The target was effector-associated constant component EACC1, from Pseudonocardiaceae.

Target sequence: MDIAVSVNDPALQESLLDWLRGDPELRPAVRKRYAAPKPGELGTIADAIMISVGSGGALTVLASAVKAWVQRPRGKHVVVRVSRGDRVAEIDAERVGSEDIEAILDRVFREDESA

Starting minibinder sequence: MSRRERIFATAREYRDLAEYLAEEEGDPEAALAALNAGYDFAQAEGATLDEWRYIDRLFDEVFRELQ

In silico complex, binder last:
């Protein structure tokens, strides 16, 4: 199962990619991926971070790493976009202190599981 | 040839394929697919952080030309 992650600034996105690859639990699951522009957006080729999640433990490790990265001081507005298929969520650094990043990521991962 | 050298050599082959597809075929979507296949190969070979940084710089050169 693959998640696409992007950041609102290309230099910050490279920083996040490097950060995630620095974690040995995440590194084998993390790669860069290029994609055509999304429908309804102006047409430039985009790059994204692709993360393969094989277990529930991987989600927790990812959430912790993203949280730590997002909380670093930068002096600019950071928005991390996470998607899986048509499911999209955003992590806004200005709001991360009031939201649980694992819960945000779980909204993207969650399949409708019947009880 | 070492695992590291094999990773770099294969990445260059994918970069060259992507350049060919973009320039000679005028097909930027196919060029991006070639770069993504290069990433898949490097992942299967267990690329290290340093090796990933090299590959990113190499492929971003093609990506930047396509923008």
């Amino acid at each position: 199962m693959d998640i696409a992650v992007s950041v609102n600034d290309p230099a910050l996105q490279e920083s996040l990619l490097d950060w995630l690859r620095g974690d040995p639990e995440l590194r084998p699951a993390v790669r860069k991926r290029y994609a055509a522009p999304k429908p309804g957006e102006l047409g430039t080729i985009a790059d994204a971070i692709m993360i393969s999640v094989g277990s529930g433990g991987a989600l927790t490790v990812l959430a912790s790493a993203v949280k730590a990265w997002v909380q670093r001081p930068r002096g600019k507005h950071v928005v991390v976009r996470v998607s899986r298929g048509d499911r999209v969520a955003e992590i806004d650094a200005e709001r991360v202190g009031s939201e649980d990043i694992e819960a945000i990521l779980d909204r993207v991962f969650r399949e409708d599981e019947s009880a | 040839m070492s695992r590291r050298e094999r990773i770099f050599a294969t990445a260059r082959e994918y970069r060259d394929l992507a350049e060919y597809l973009a320039e000679e075929e005028g097909d930027p979507e196919a060029a991006l697919a070639a770069l993504n296949a290069g990433y898949d190969f490097a992942q299967a070979e267990g690329a290290t952080l340093d090796e990933w940084r090299y590959i990113d710089r190499l492929f971003d050169e093609v990506f930047r030309e396509l923008q």

Binding was never measured; all structures and outcomes described here were computed predictions.

The first mutant carried L32N in helix 2 of the binder, where Leu32 lay against the target's Tyr34, Ala35 and Ile45. The change decreased predicted affinity, and the starting design remained the incumbent. The mutant could not be placed reliably on the target, possibly because a polar amide is a poor partner for this nonpolar patch.

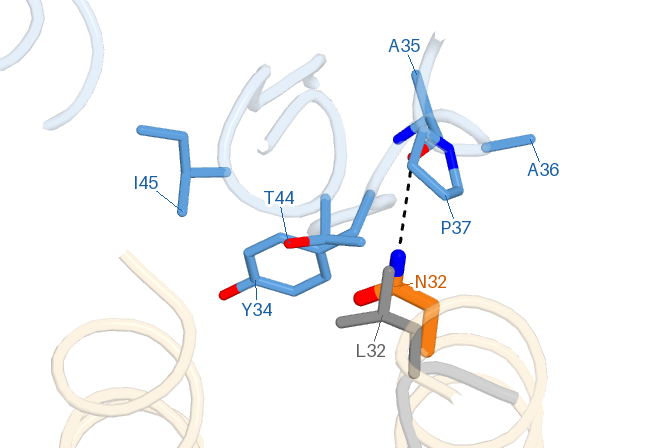
L32N near target Tyr34, Ala35 and Ile45, with the old side chain in gray, the new one in orange and target residues in blue. Here and below, any dashes link polar atoms that lie close in one sampled model; some don't hold up in repeat predictions, and the text doesn't count them.

D40E lengthened a helix 2 aspartate that formed a salt bridge with target Arg31. The model estimated that it boosted binding greatly, and this mutant became the incumbent. Glu40 kept the bridge and also packed against Arg31, suggesting that the extra methylene gave a better reach. Elsewhere, binder Gln43 and Asp60 gained hydrogen bonds involving backbone atoms, with target Ala29 and Tyr34 respectively, while binder Arg53 lost its salt bridge to target Asp18.

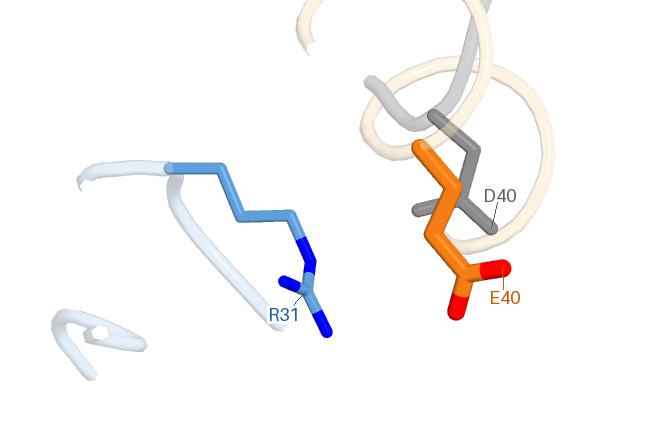
D40E beside target Arg31.

The next mutant combined E29D, D56E and F59I. Binder Glu29 had grazed target Ala36, while in helix 3 Asp56 formed a salt bridge with target Arg21 and Phe59 rested on target Tyr34. Against the incumbent, the combination likely lost on binding by a wide margin. No dependable complex emerged, and the loss could not be assigned to any one mutation.

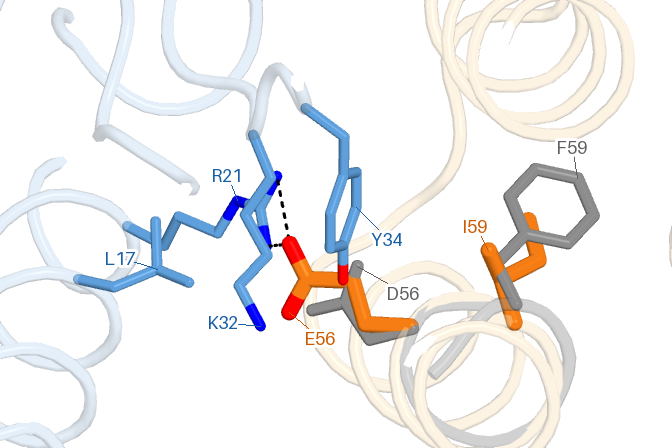
D56E and F59I with target Leu17, Arg21, Lys32 and Tyr34.

W52T replaced a helix 3 tryptophan that lay against target Arg21 and Arg31. As modeled, it appeared to impair binding severely. Thr52 only brushed Arg21, binder Tyr39 and Asp60 lost hydrogen bonding to target Tyr34, and binder Gln43 stopped packing against Arg31. A small, branched side chain probably could not replace the broad face that an aromatic ring offers to arginines.

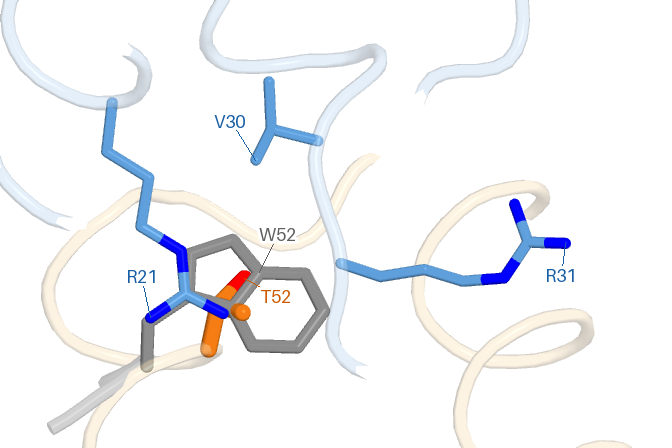
W52T with target Arg21, Val30 and Arg31.

Q43F altered a helix 2 glutamine that hydrogen-bonded to the target backbone at Pro28 and Ala29, and also to Arg31. Within the binder, this change lowered the expected affinity. Phe43 lay against target Ala29, Arg31 and Ser52, but its ring could not make the amide's hydrogen bonds, and the new packing apparently did not compensate.

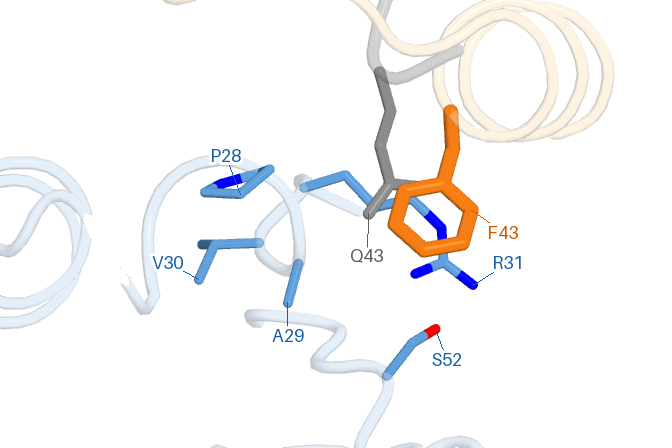
Q43F among target Pro28, Ala29, Arg31 and Ser52.

D56L exchanged the aspartate paired with target Arg21 for a nonpolar residue of similar shape. The model estimated that binding was sharply diminished, and it gave no trustworthy bound arrangement. The likely cause was the removal of a negative charge from a site facing the target's basic Arg21 and Lys32.

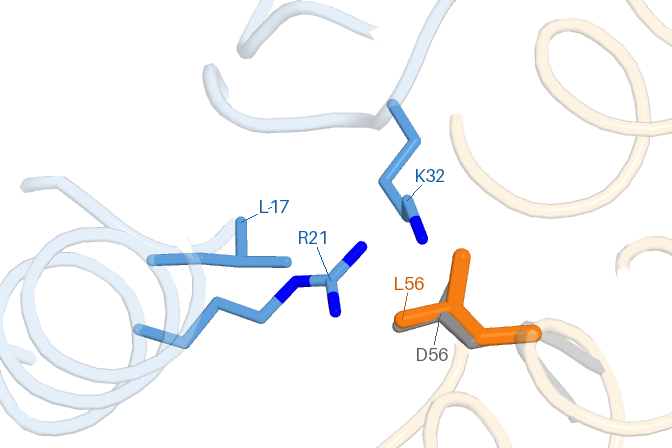
D56L laid onto the incumbent's pose, with target Leu17, Arg21 and Lys32.

N36G removed a helix 2 side chain that touched target Arg33 and hydrogen-bonded to the backbone of target Tyr34. The mutant likely fell far behind the incumbent on binding, and its position on the target was uncertain. Both the missing hydrogen bond and glycine's tendency to loosen helices may have contributed.

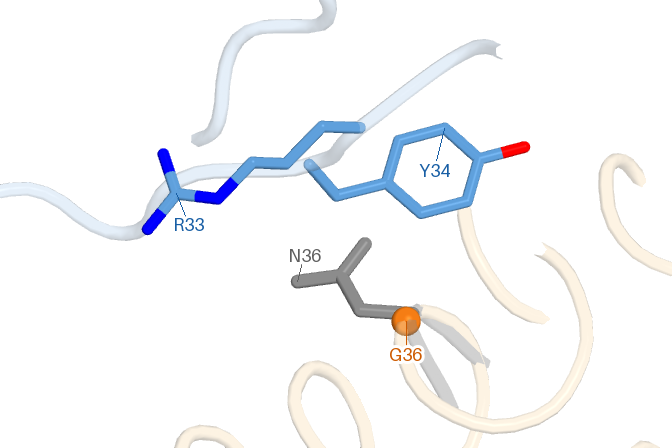
N36G superimposed on the incumbent's pose, beside target Arg33 and Tyr34.

W52Y put a different aromatic ring in place of the tryptophan contacting target Arg21 and Arg31. In the model it appeared to leave binding essentially unaffected, and Trp52 was retained. Tyr52 packed against target Arg21 and Arg27, and binder Arg53 regained its bridge to target Asp18, although binder Glu40 lost its contacts with Arg31. Set beside the threonine result, this suggested that a large, flat side chain mattered more than the particular ring.

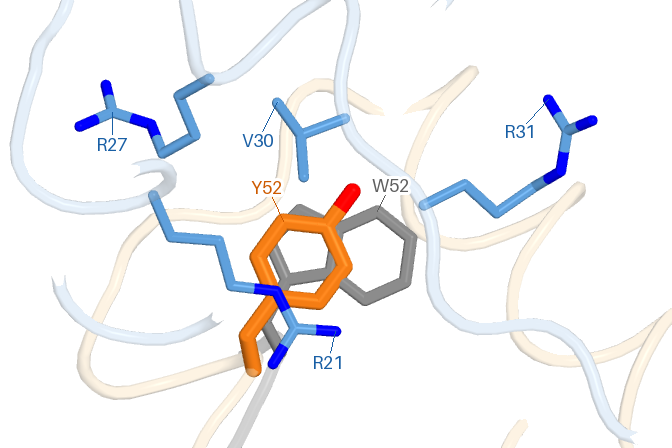
W52Y with target Arg21, Arg27, Val30 and Arg31.

D56Q, F63K and Q67F were introduced together. Binder Asp56 had paired with target Arg21, Phe63 had covered target Tyr34, Ile45 and Ala46, and the terminal Gln67 had hydrogen-bonded to the backbone of Ile45. These changes greatly decreased computed affinity, leaving no credible docked structure. Neutralizing position 56 and bringing a charge to a nonpolar patch were both plausible causes, but their effects were not separated.

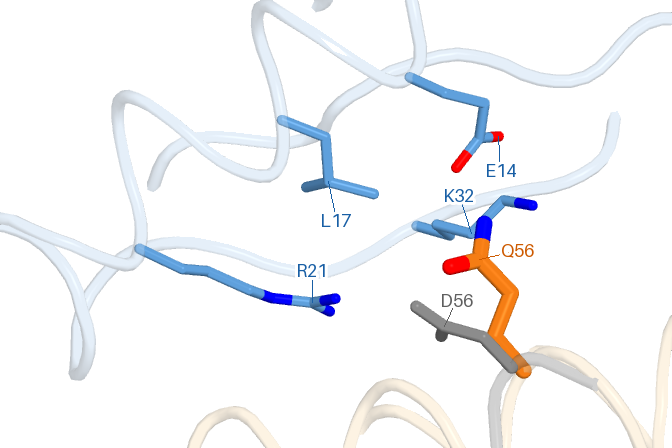
D56Q overlaid on the incumbent's pose, with target Glu14, Leu17, Arg21 and Lys32.

Another mutant carried N36A, D56M and F63E, at the binder residues that respectively held the target's Tyr34 backbone, paired with its Arg21 and covered the patch around its Ile45. The model estimated that the set diminished binding drastically. No binding mode could be assigned with confidence. Each mutation removed the chemistry behind an existing contact, so any or all could have been responsible.

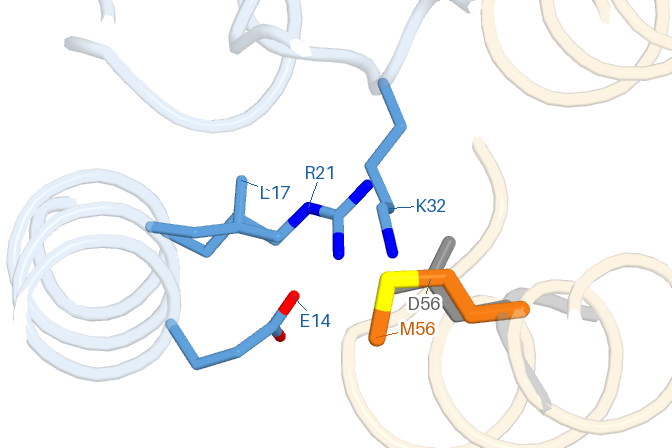
D56M placed on the incumbent's pose, near target Glu14, Leu17, Arg21 and Lys32.

L35M, W52M and D60Q came next. Binder Leu35 had touched target Tyr34, and Trp52 target Arg21 and Arg31. Binder Asp60 had bridged to target Lys32 and hydrogen-bonded to Tyr34, while sitting near the like charge of target Glu14. Against the incumbent, this mutant likely lost on binding. Met35 still met Tyr34, but Met52 only skimmed target Arg21 and Val30, and Gln60 kept just a faint contact with Tyr34. Losing the ring and the salt bridge may have outweighed any relief of charge repulsion.

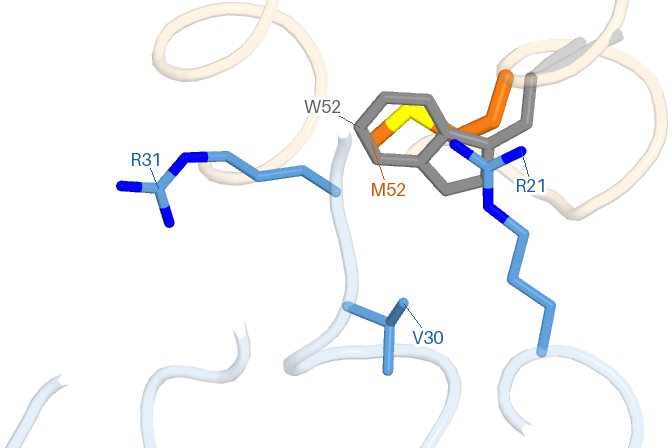
W52M beside target Arg21, Val30 and Arg31.

L49I changed the branching of a helix 3 leucine that rested on target Arg21. Modeled binding appeared about the same, and the mutation was not carried forward. Ile49 kept that contact and also reached target Arg27, which suggested that either aliphatic shape fitted here.

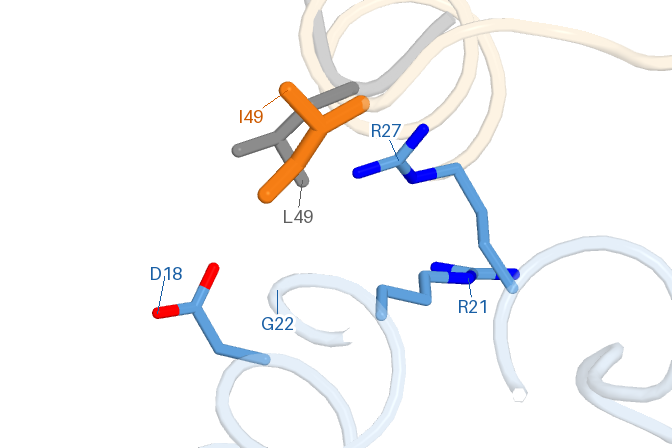
L49I with target Asp18, Arg21, Gly22 and Arg27.

A37F, E40D and F63A were then combined. Binder Ala37 had made no consistent contact, Glu40 had engaged target Arg31, and Phe63 had spanned target Tyr34, Ile45 and Ala46. Together the changes reduced predicted affinity steeply. Phe37 found no steady partner, Asp40 scarcely reached Arg31, and Ala63 touched only Tyr34. Shortening the side chains at 40 and 63 probably cost packing at both sites, in line with the earlier advantage of glutamate over aspartate.

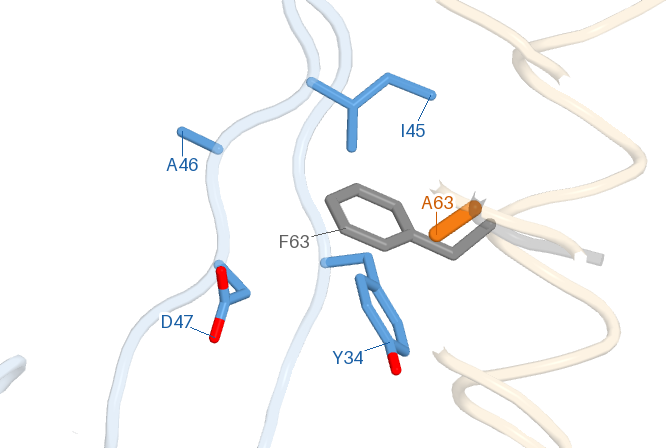
F63A with target Tyr34, Ile45, Ala46 and Asp47.

G46R replaced a glycine in the loop between binder helices 2 and 3 that had no stable contact with the target. The model estimated that it boosted binding, and the mutant became the incumbent. Arg46 made no stable contact in this structure either, and binder Phe59 eased away from target Tyr34, so the contacts did not explain the gain.

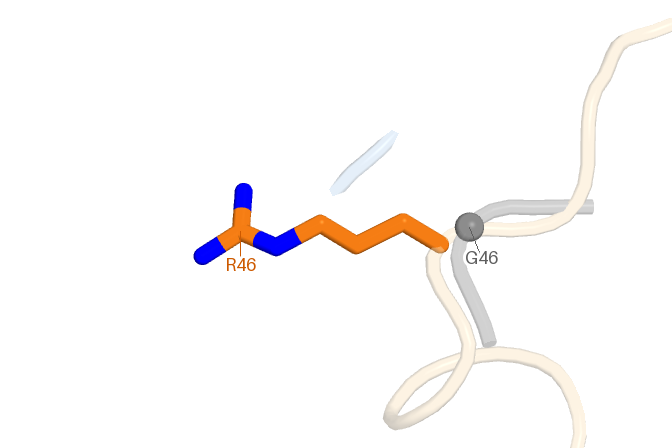
G46R in the binder, with no target residue close enough to be drawn.

L35G, D56E and L66I altered binder residues that had engaged target Tyr34, Arg21 and Ile45, respectively. Compared with the new incumbent, the mutant likely lost heavily on binding. Glu56 preserved the salt bridge, whereas Gly35 had no regular contact and Ile66 only grazed Ile45. Thinner nonpolar packing and a glycine within helix 2 were plausible causes, although a cost from the longer acid could not be excluded.

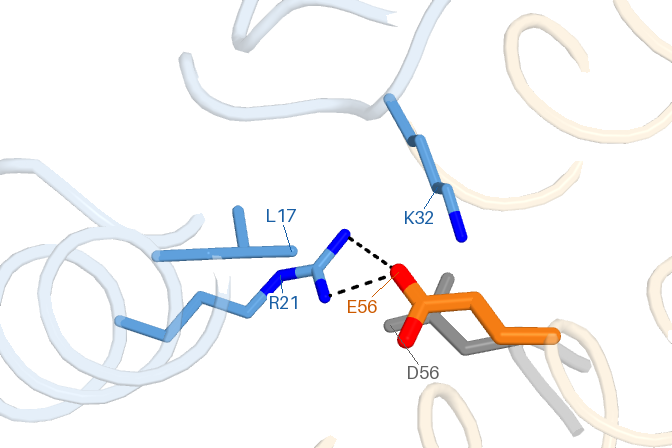
D56E near target Leu17, Arg21 and Lys32.

E29Y, L32T and E40Q all lay in helix 2. In the incumbent, Glu29 brushed target Ala36, Leu32 sat against target Tyr34, Ala36 and Ile45, and Glu40 lay along target Arg31. When modeled, the set appeared to impair binding strongly. Tyr29 packed against Ala36 and Thr32 still met Tyr34 and Ile45, but Gln40 hardly touched Arg31. The smaller, more polar residue at 32 and the missing charge at 40 may both have hurt.

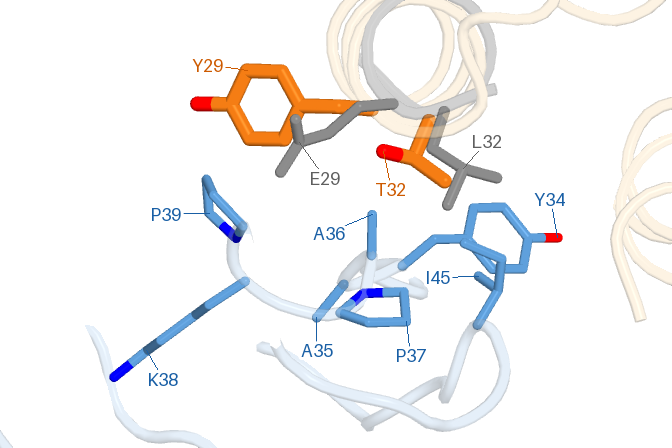
L32T and E29Y with target Tyr34, Ala35, Ala36 and Ile45.

Y39L, T48D and F59M formed another mutant. Binder Tyr39 had contacted target Arg31, Lys32 and Tyr34, with a hydrogen bond to Tyr34. Binder Thr48, in the loop, and Phe59 had lightly touched target Arg27 and Tyr34, respectively. The changes increased predicted affinity, and all three passed into the incumbent. Leu39 packed against Lys32 and Tyr34 without the hydrogen bond, Met59 settled onto Tyr34, and Asp48 had no lasting contact. Binder Asp56 gained packing against Lys32, while binder Leu32 lost its packing against Tyr34. Aliphatic side chains may have fitted better around the target's ring, but no mutation could be credited individually.

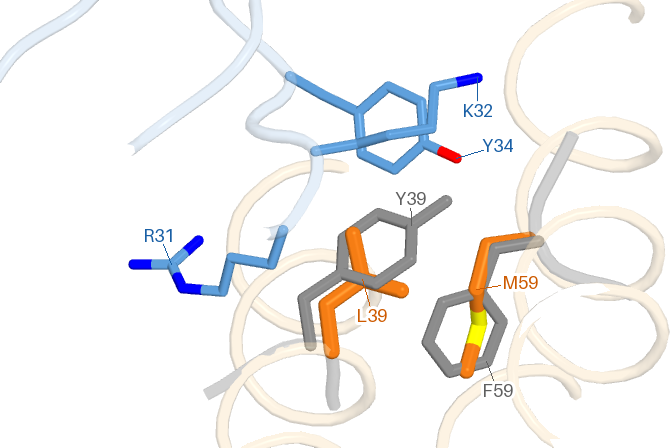
Y39L and F59M with target Arg31, Lys32 and Tyr34.

M59A shortened the binder methionine that now rested on target Tyr34. The model estimated that binding did not change appreciably, and Met59 was kept. Ala59 still touched Tyr34, although binder Asp56 no longer packed against target Lys32. A long side chain therefore seemed unnecessary at position 59.

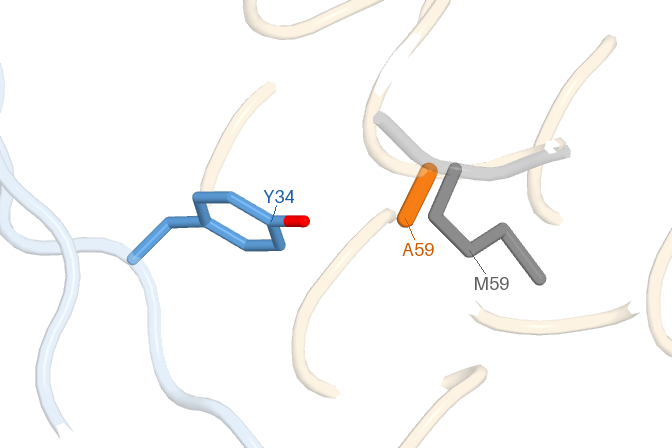
M59A beside target Tyr34.

L32E put an acid in place of the binder leucine contacting target Ala35, Ala36 and Ile45. Against the incumbent, it likely lost on binding by a large margin, and no reliable complex was obtained. As with asparagine, the nonpolar patch presumably offered little to repay stripping water from a polar group.

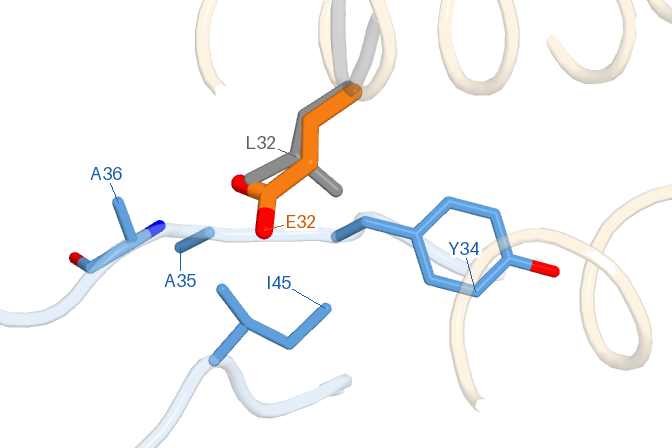
L32E laid onto the incumbent's pose, with target Tyr34, Ala35, Ala36 and Ile45.

The best design overall carried Y39L, D40E, G46R, T48D and F59M. It was predicted to bind far better than the starting design, and its interface was modeled with confidence. In this structure, binder Arg46 packed against target Pro28.

Final sequence: MSRRERIFATAREYRDLAEYLAEEEGDPEAALAALNAGLEFAQAERADLDEWRYIDRLMDEVFRELQ

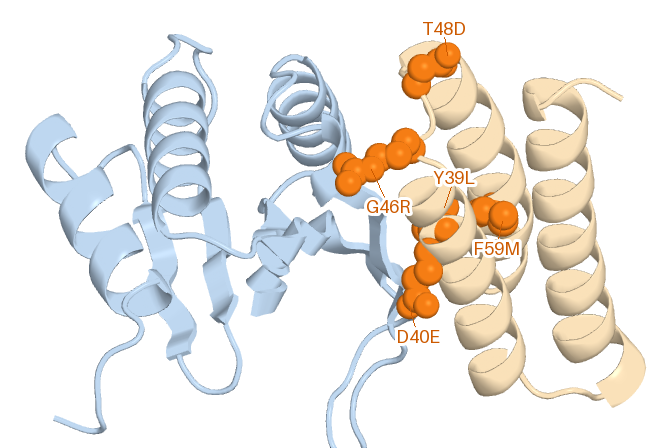
The whole final complex, with the target in pale blue, the binder in pale orange and the side chains that differ from the start as orange spheres.

The predictions favored a binder that met the target's basic residues with acids and an aromatic ring. Single mutations supported Asp56 opposite target Arg21, glutamate over aspartate at 40 opposite target Arg31, and tryptophan or tyrosine at 52. Binder Asp60 paired with target Lys32, although it was never changed alone. The predictions also favored the amides of binder Asn36 and Gln43, which hydrogen-bonded to the target backbone.

Around target Tyr34 and Ile45, they favored nonpolar side chains, most clearly binder Leu32, with support for Leu35, Leu39, Phe63 and Leu66 coming only from contacts and combined mutations. Binder position 49 accepted leucine or isoleucine, position 59 accepted methionine or alanine, and arginine was preferred to glycine at 46 for reasons that remained unclear. The changes to avoid, on this computed evidence, were a polar or charged residue at 32, glycine at 36, phenylalanine at 43, a small side chain at 52 and loss of the negative charge at 56.